Designing a minibinder for putative defensin-like protein 233

The target is putative defensin-like protein 233 of Arabidopsis thaliana, represented by this sequence: GAPPQDCWNLVTFPAKCGIHGKKKCFKEMESKYQQRFLQCTCKNLKPEPKSPKDEHDCTCQRANPYECNS

The starting design is a 93-residue minibinder: GVREWYRRVSATTDFDAVPREELRQVVAELAETEKDPDFRALAQLALAVLNAKLTDEEKQAAARELRRELQKLPPDSPVVQKAAIVVIHQLTQ

Modelled complex:
Amino acid sequence: GAPPQDCWNLVTFPAKCGIHGKKKCFKEMESKYQQRFLQCTCKNLKPEPKSPKDEHDCTCQRANPYECNS
Amino acid sequence: GVREWYRRVSATTDFDAVPREELRQVVAELAETEKDPDFRALAQLALAVLNAKLTDEEKQAAARELRRELQKLPPDSPVVQKAAIVVIHQLTQ
Repeated sequence: GAPPQDCWNLVTFPAKCGIHGKKKCFKEMESKYQQRFLQCTCKNLKPEPKSPKDEHDCTCQRANPYECNS
Repeated sequence: GVREWYRRVSATTDFDAVPREELRQVVAELAETEKDPDFRALAQLALAVLNAKLTDEEKQAAARELRRELQKLPPDSPVVQKAAIVVIHQLTQ
């Protein structure tokens, strides 16, 4: 059947997105999951008041829908 | 219903554009009907967060909790995963 293009993962990483946050997310997510992603967005997180360290979310769509067991 | 919602939103990256009441209804249905207890619990948490009246700081804390719980789970149940991701983004916009 047609492959779903809708498997999404969200992972939090240290530091800010920077000017190349999308590219950074592709690299970070590929390293974590050992697979390719079709799209990624990067969003800086608001630091916790008691732990003021920078973090960002990578939210990415997986390239291989057959690894999305629904 | 849930499948129709997912079909409409599955490819979007504009998470803030997803209608909030539609999202709440979908999450409520997932919280009742999802067979996997771990994903059902994630949906239940997301529903509780959507139903709560939260300050900005409480929204950030709720989003952090949702991220932790989501990231513990395998990359299964794409409807529950997408719904939780949308909730997280809407809380933290």

All structures here are computed, and each outcome is a prediction drawn from the modeled interface, not a measurement.

The binder lays helices 4 and 5 against the target's strands. Its I85 and I88 meet target L10, while T13, F15, K82 and I85 gather around target W8. Its R64 and R67 form salt bridges with target E48 and D57, respectively, and helix 1 reaches the loop at target D6. Each variant is built on the template, the best design so far. Residues belong to the binder unless marked as the target's.

1. The replacement T12S removes a methyl group from a loop residue that grazes target W8. When it is applied, binding should persist essentially unchanged. Serine grazes the same tryptophan, so the methyl group probably contributes little. The starting design remains the template.

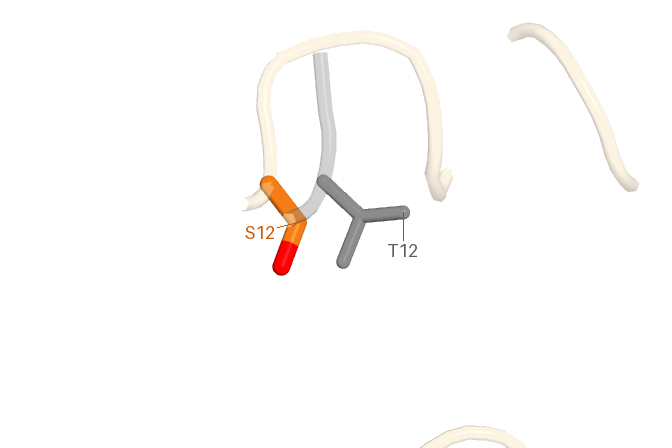
T12S is shown with the old side chain gray and the new one orange; target residues, blue in close-ups, are too distant to appear here. These views use one predicted model apiece and draw its polar contacts as dashes; the discussion ignores those that don't recur across predictions.

2. This variant combines S10A, T12S, D16G and D76S. S10 rests against target D6 and hydrogen-bonds through its backbone to target W8. In the loops, T12 and D76 brush target W8 and N69, respectively, while D16 has no stable contact. The modeled complex suggests that the combination tightens binding. A10 preserves the serine's contacts, the S76 backbone bonds to target N69, and P78 meets target Q5. These additions may explain the gain, though no single replacement can be credited. All four enter the template.

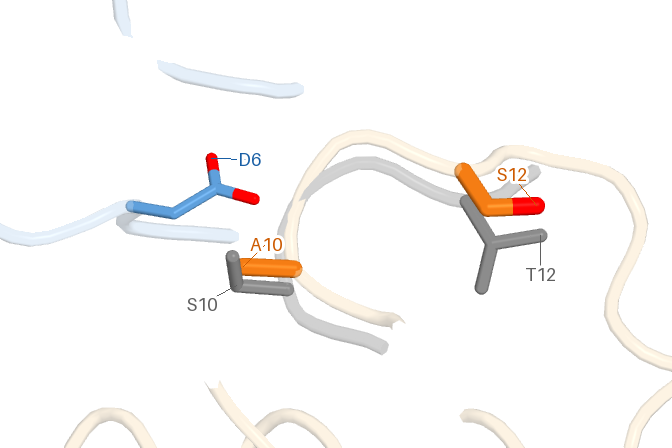
S10A and T12S are shown with target D6.

3. S12D, Q71N and Q93N alter lightly engaged residues: S12 skims target W8, Q71 on helix 4 skims target L10, V11 and T12, and the terminal Q93 skims target K43. With these in place, the binder is predicted to outbind the template slightly. The new side chains also make only glancing contacts, but K82 gains a salt bridge to target D6, and I85 and H89 settle against target N9 and T59. This may just outweigh contacts lost by A10 and T13. The variant becomes the template.

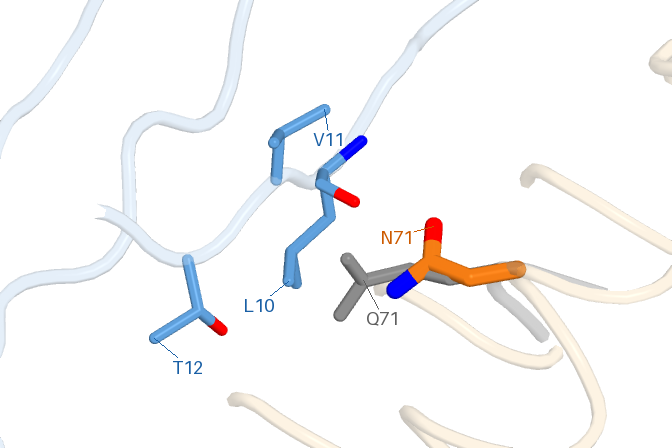
Q71N is shown beside target L10, V11 and T12.

4. Helix 4 is changed by R64W, L70V and N71G. R64 pairs with target E48, while L70 and N71 lie at the edge of target L10. What follows for predicted binding is severe impairment, and the template is kept. The binder cannot be placed reliably, so there are no new contacts to interpret. Glycine and valine both favor helices less than the residues they replace, which may unsettle this one.

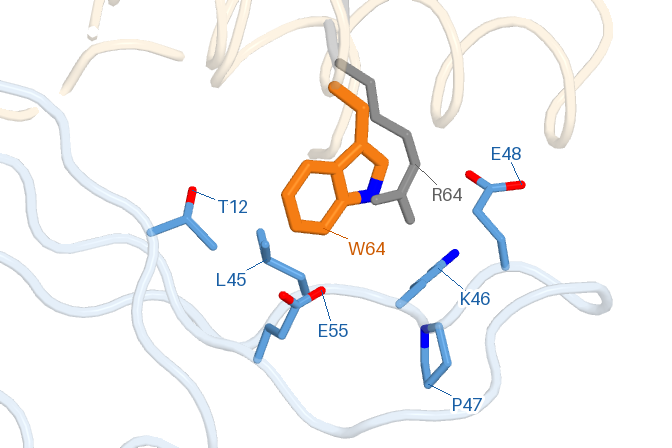
R64W is shown with target T12, L45, K46, P47, E48 and E55.

5. N71Q lengthens a side chain that just reaches target L10, and S77R changes a loop residue with no lasting contact. If both are engineered into the binder, the target is expected to find it a tighter partner. Q71 lies against target V11 and T12 and hydrogen-bonds to the latter's backbone and side chain, whereas R77 only brushes target C68. Glutamine's extra methylene plausibly brings its amide to the strand, although its effect is not isolated and variant 3 tolerates the reverse change. Both replacements are carried forward.

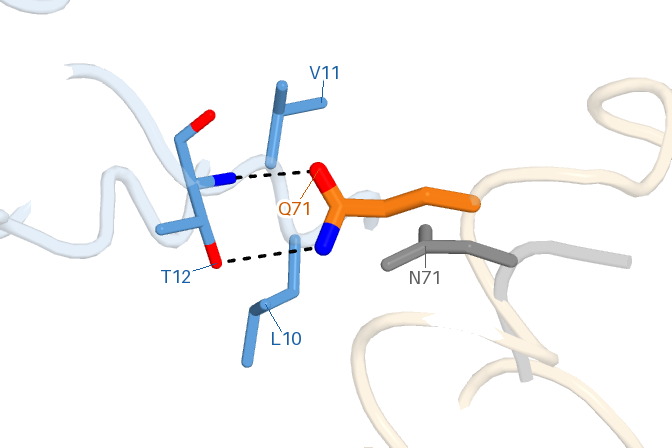
N71Q is shown beside target L10, V11 and T12.

6. T13D puts a charge on a loop residue resting against target W8, and A48M enlarges a helix 3 residue with no consistent target contact. When they are applied, predicted binding weakens sharply. D13 touches target W8 and Q39, and M48 stays unengaged, so the contacts do not explain the drop. A carboxylate may be poorly solvated beside the tryptophan, or methionine may disturb the binder's own packing. The template stands.

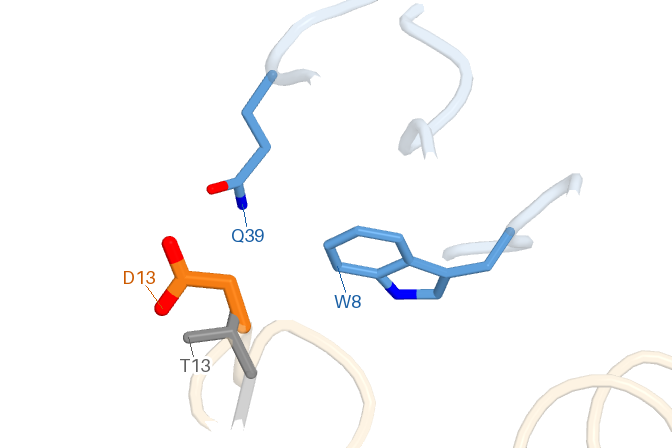
T13D is shown with target W8 and Q39.

7. Q71T, P75E, K82V and T92D span the interface. Q71 hydrogen-bonds to target T12, the loop residue P75 leans on target Y33 and R62, K82 engages target D6 and W8, and T92 bonds to target K43. The modeled complex suggests that this set greatly loosens binding. No dependable binding arrangement emerges, perhaps because several anchors are disturbed at once. None of the replacements is kept.

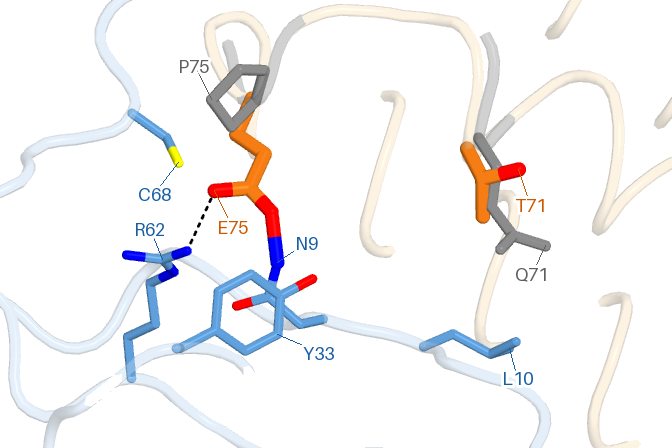
P75E and Q71T are shown with the old binder overlaid on the new pose, near target N9, L10, Y33, R62 and C68.

8. D12S removes the charge from a loop residue that now has no regular target contact. With serine in place, the modeled binder appears to underperform the template. S12 grazes target W8, and despite gains elsewhere, F15 and Q60 lose their hold on target W8 and K46, respectively. Aspartate may therefore help indirectly, through loop shape or overall charge. D12 stays.

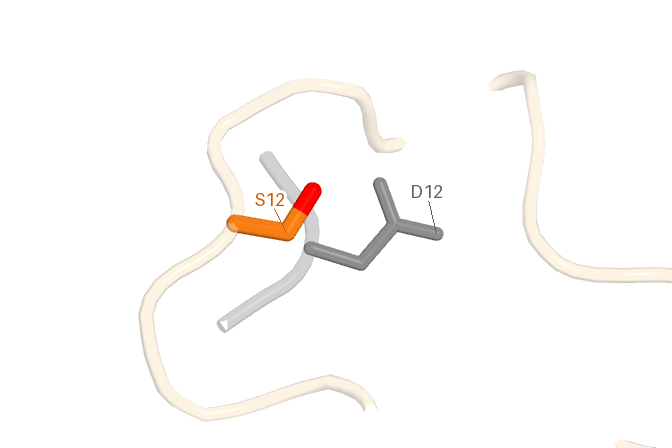
D12S is shown with no target residue near enough to draw.

9. The binder's C-terminal end is changed by T92S and N93Q. T92 hydrogen-bonds to target K43 through both backbone and side chain, and N93 touches it lightly. What follows for predicted binding is slight enhancement. S92 retains only the backbone bond and Q93 remains peripheral, so the contacts leave the gain unexplained. Both replacements join the template.

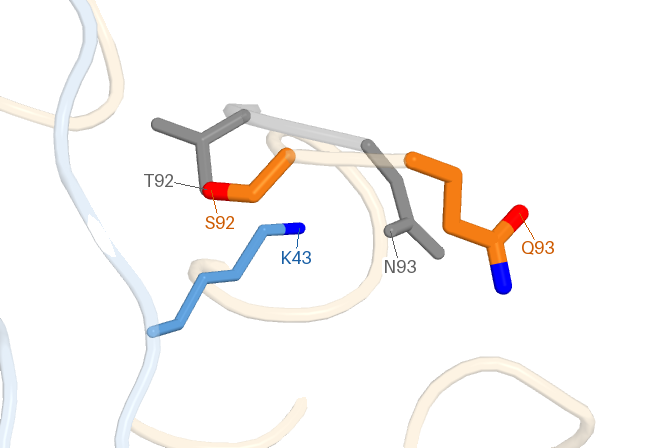
T92S and N93Q are shown with target K43.

10. This variant carries Y6R, Q71N, P75D and K82R. Y6 bonds to the backbone of target D6, Q71 holds target V11 and T12, P75 rests on target N69 and S70, and K82 spans target D6 and W8. The target is expected to find this binder a much looser partner. D75 gains polar contacts with target N9 and R62, and R82 keeps the lysine's partners, but R6 and N71 lack their predecessors' hydrogen bonds. Losing the grip on target T12 is one plausible cause. The template is unchanged.

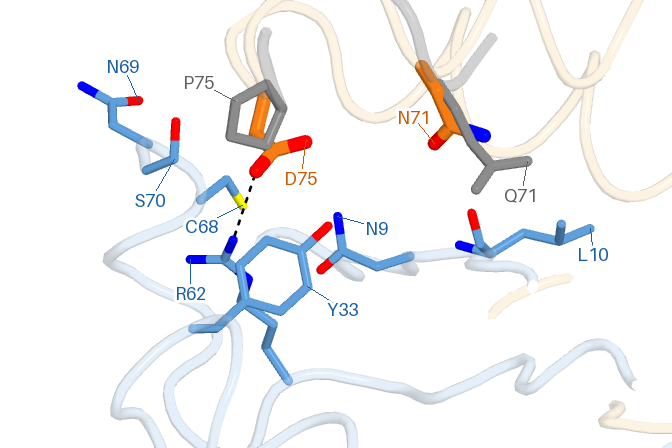
P75D and Q71N are shown among target residues including N9, L10, R62, N69 and S70.

11. P75S, K82F, H89Q and Q93N come together. P75 contacts target N69 and S70, K82 target D6 and W8, H89 target T59, and Q93, faintly, target K43. When these are applied, modeled binding weakens greatly. S75 hydrogen-bonds to target N9, R62 and S70, but F82 cannot form the salt bridge, and Q89 bonds to target T59 without the histidine's packing. Q71 also loses its bond to the backbone of target T12. These losses may outweigh the new bonds, and the variant is set aside.

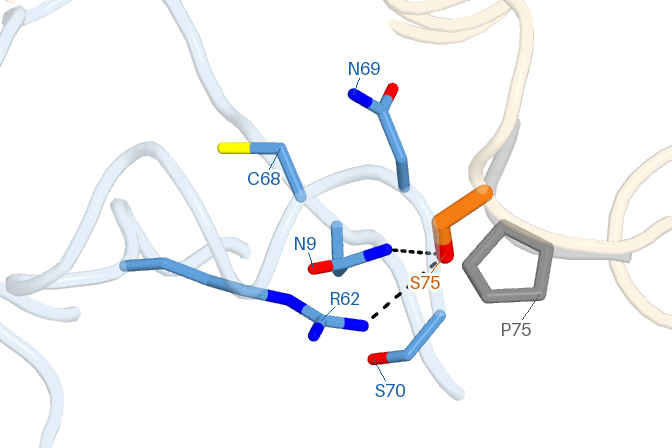
P75S is shown with target N9, R62, C68, N69 and S70.

12. R64W, P75D and K82L replace an arginine paired with target E48 and E55, the proline against target N69 and S70, and the lysine on target D6 and W8. The modeled complex suggests slightly looser binding, so the template stays. W64 lies across target T12, L45, E48 and E55, L82 still meets target W8, and D75 bonds to target N9 and R62. These contacts may partly offset the lost salt bridges. The mild decline suggests that neither R64W nor P75D alone explains the steep drops in variants 4 and 10.

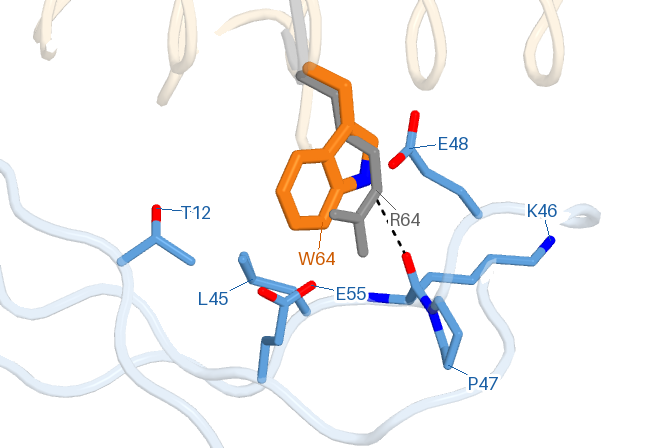
R64W is shown amid target T12, L45, K46, P47, E48 and E55.

13. Y6R alone replaces the helix 1 tyrosine that bonds to the backbone of target D6. With it in place, the binder is predicted to outbind the template slightly. R6 hydrogen-bonds to target Q5 and the backbone of target P3, while P78, V79 and K82 close against target C7, Q5 and D6. A long, flexible hydrogen-bond donor seems to suit this loop, though the absence of those bonds in variant 10 suggests that context matters. R6 is adopted.

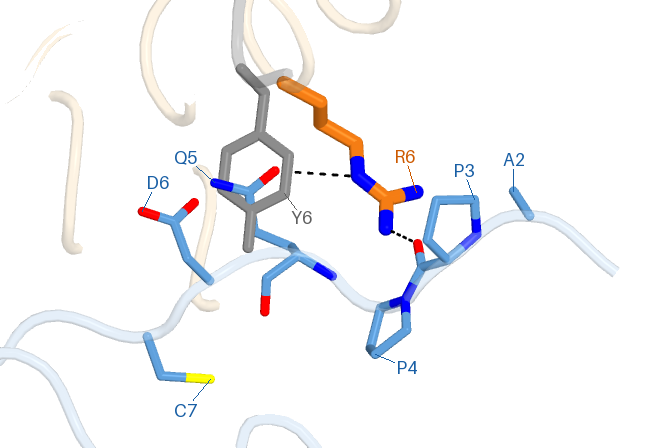
Y6R is shown along target residues A2 through C7.

14. The binder is changed by R64Y, at a residue that forms salt bridges with target E48 and E55 and bonds to the backbone of target K46. What follows for predicted binding is little net effect. Y64 keeps the backbone bond and lies against target L45 and E48, while R68 takes up a salt bridge to target E48, probably compensating for the missing charge. The template retains R64.

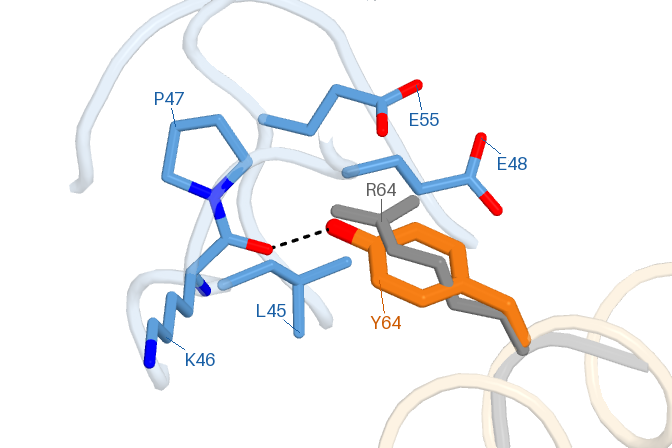
R64Y is shown with target L45, K46, P47, E48 and E55.

The best design is variant 13, which carries Y6R, S10A, T12D, D16G, D76S, S77R and T92S. Its interface is confidently modeled, and it is predicted to bind far better than the starting design.

Its sequence is: GVREWRRRVAADTDFGAVPREELRQVVAELAETEKDPDFRALAQLALAVLNAKLTDEEKQAAARELRRELQKLPPSRPVVQKAAIVVIHQLSQ

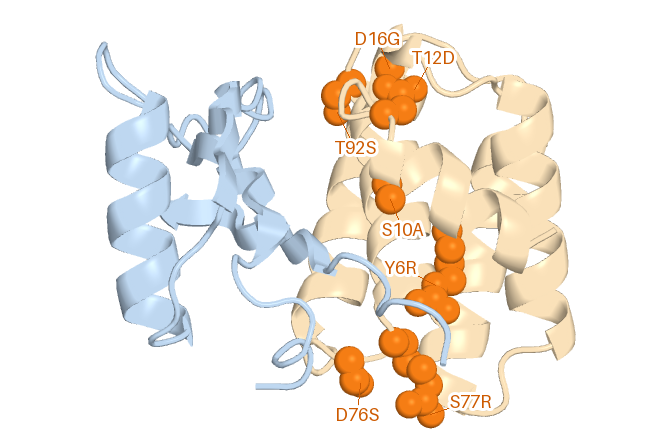
The final complex is shown with the target pale blue, the binder pale orange, and side chains that differ from the start as orange spheres.

The predictions favor a nonpolar center ringed by polar contacts. In the binder, F15, I85 and I88 cover target W8 and L10, and R67 pairs with target D57, although no variant tests these positions. Single replacements support arginine at position 6, facing the target's N-terminal loop, and aspartate over serine at 12. Position 64 accepts arginine or tyrosine, both of which bond to the backbone of target K46.

Less directly, the predictions favor glutamine at binder position 71 to reach target T12, proline at 75, lysine at 82 to span target D6 and W8, histidine at 89 against target T59, and a small residue at 92 whose backbone bonds to target K43. They argue against combining T13D with A48M, placing poor helix formers in helix 4, and replacing P75 and K82 together, even when the substitutes offer new hydrogen bonds.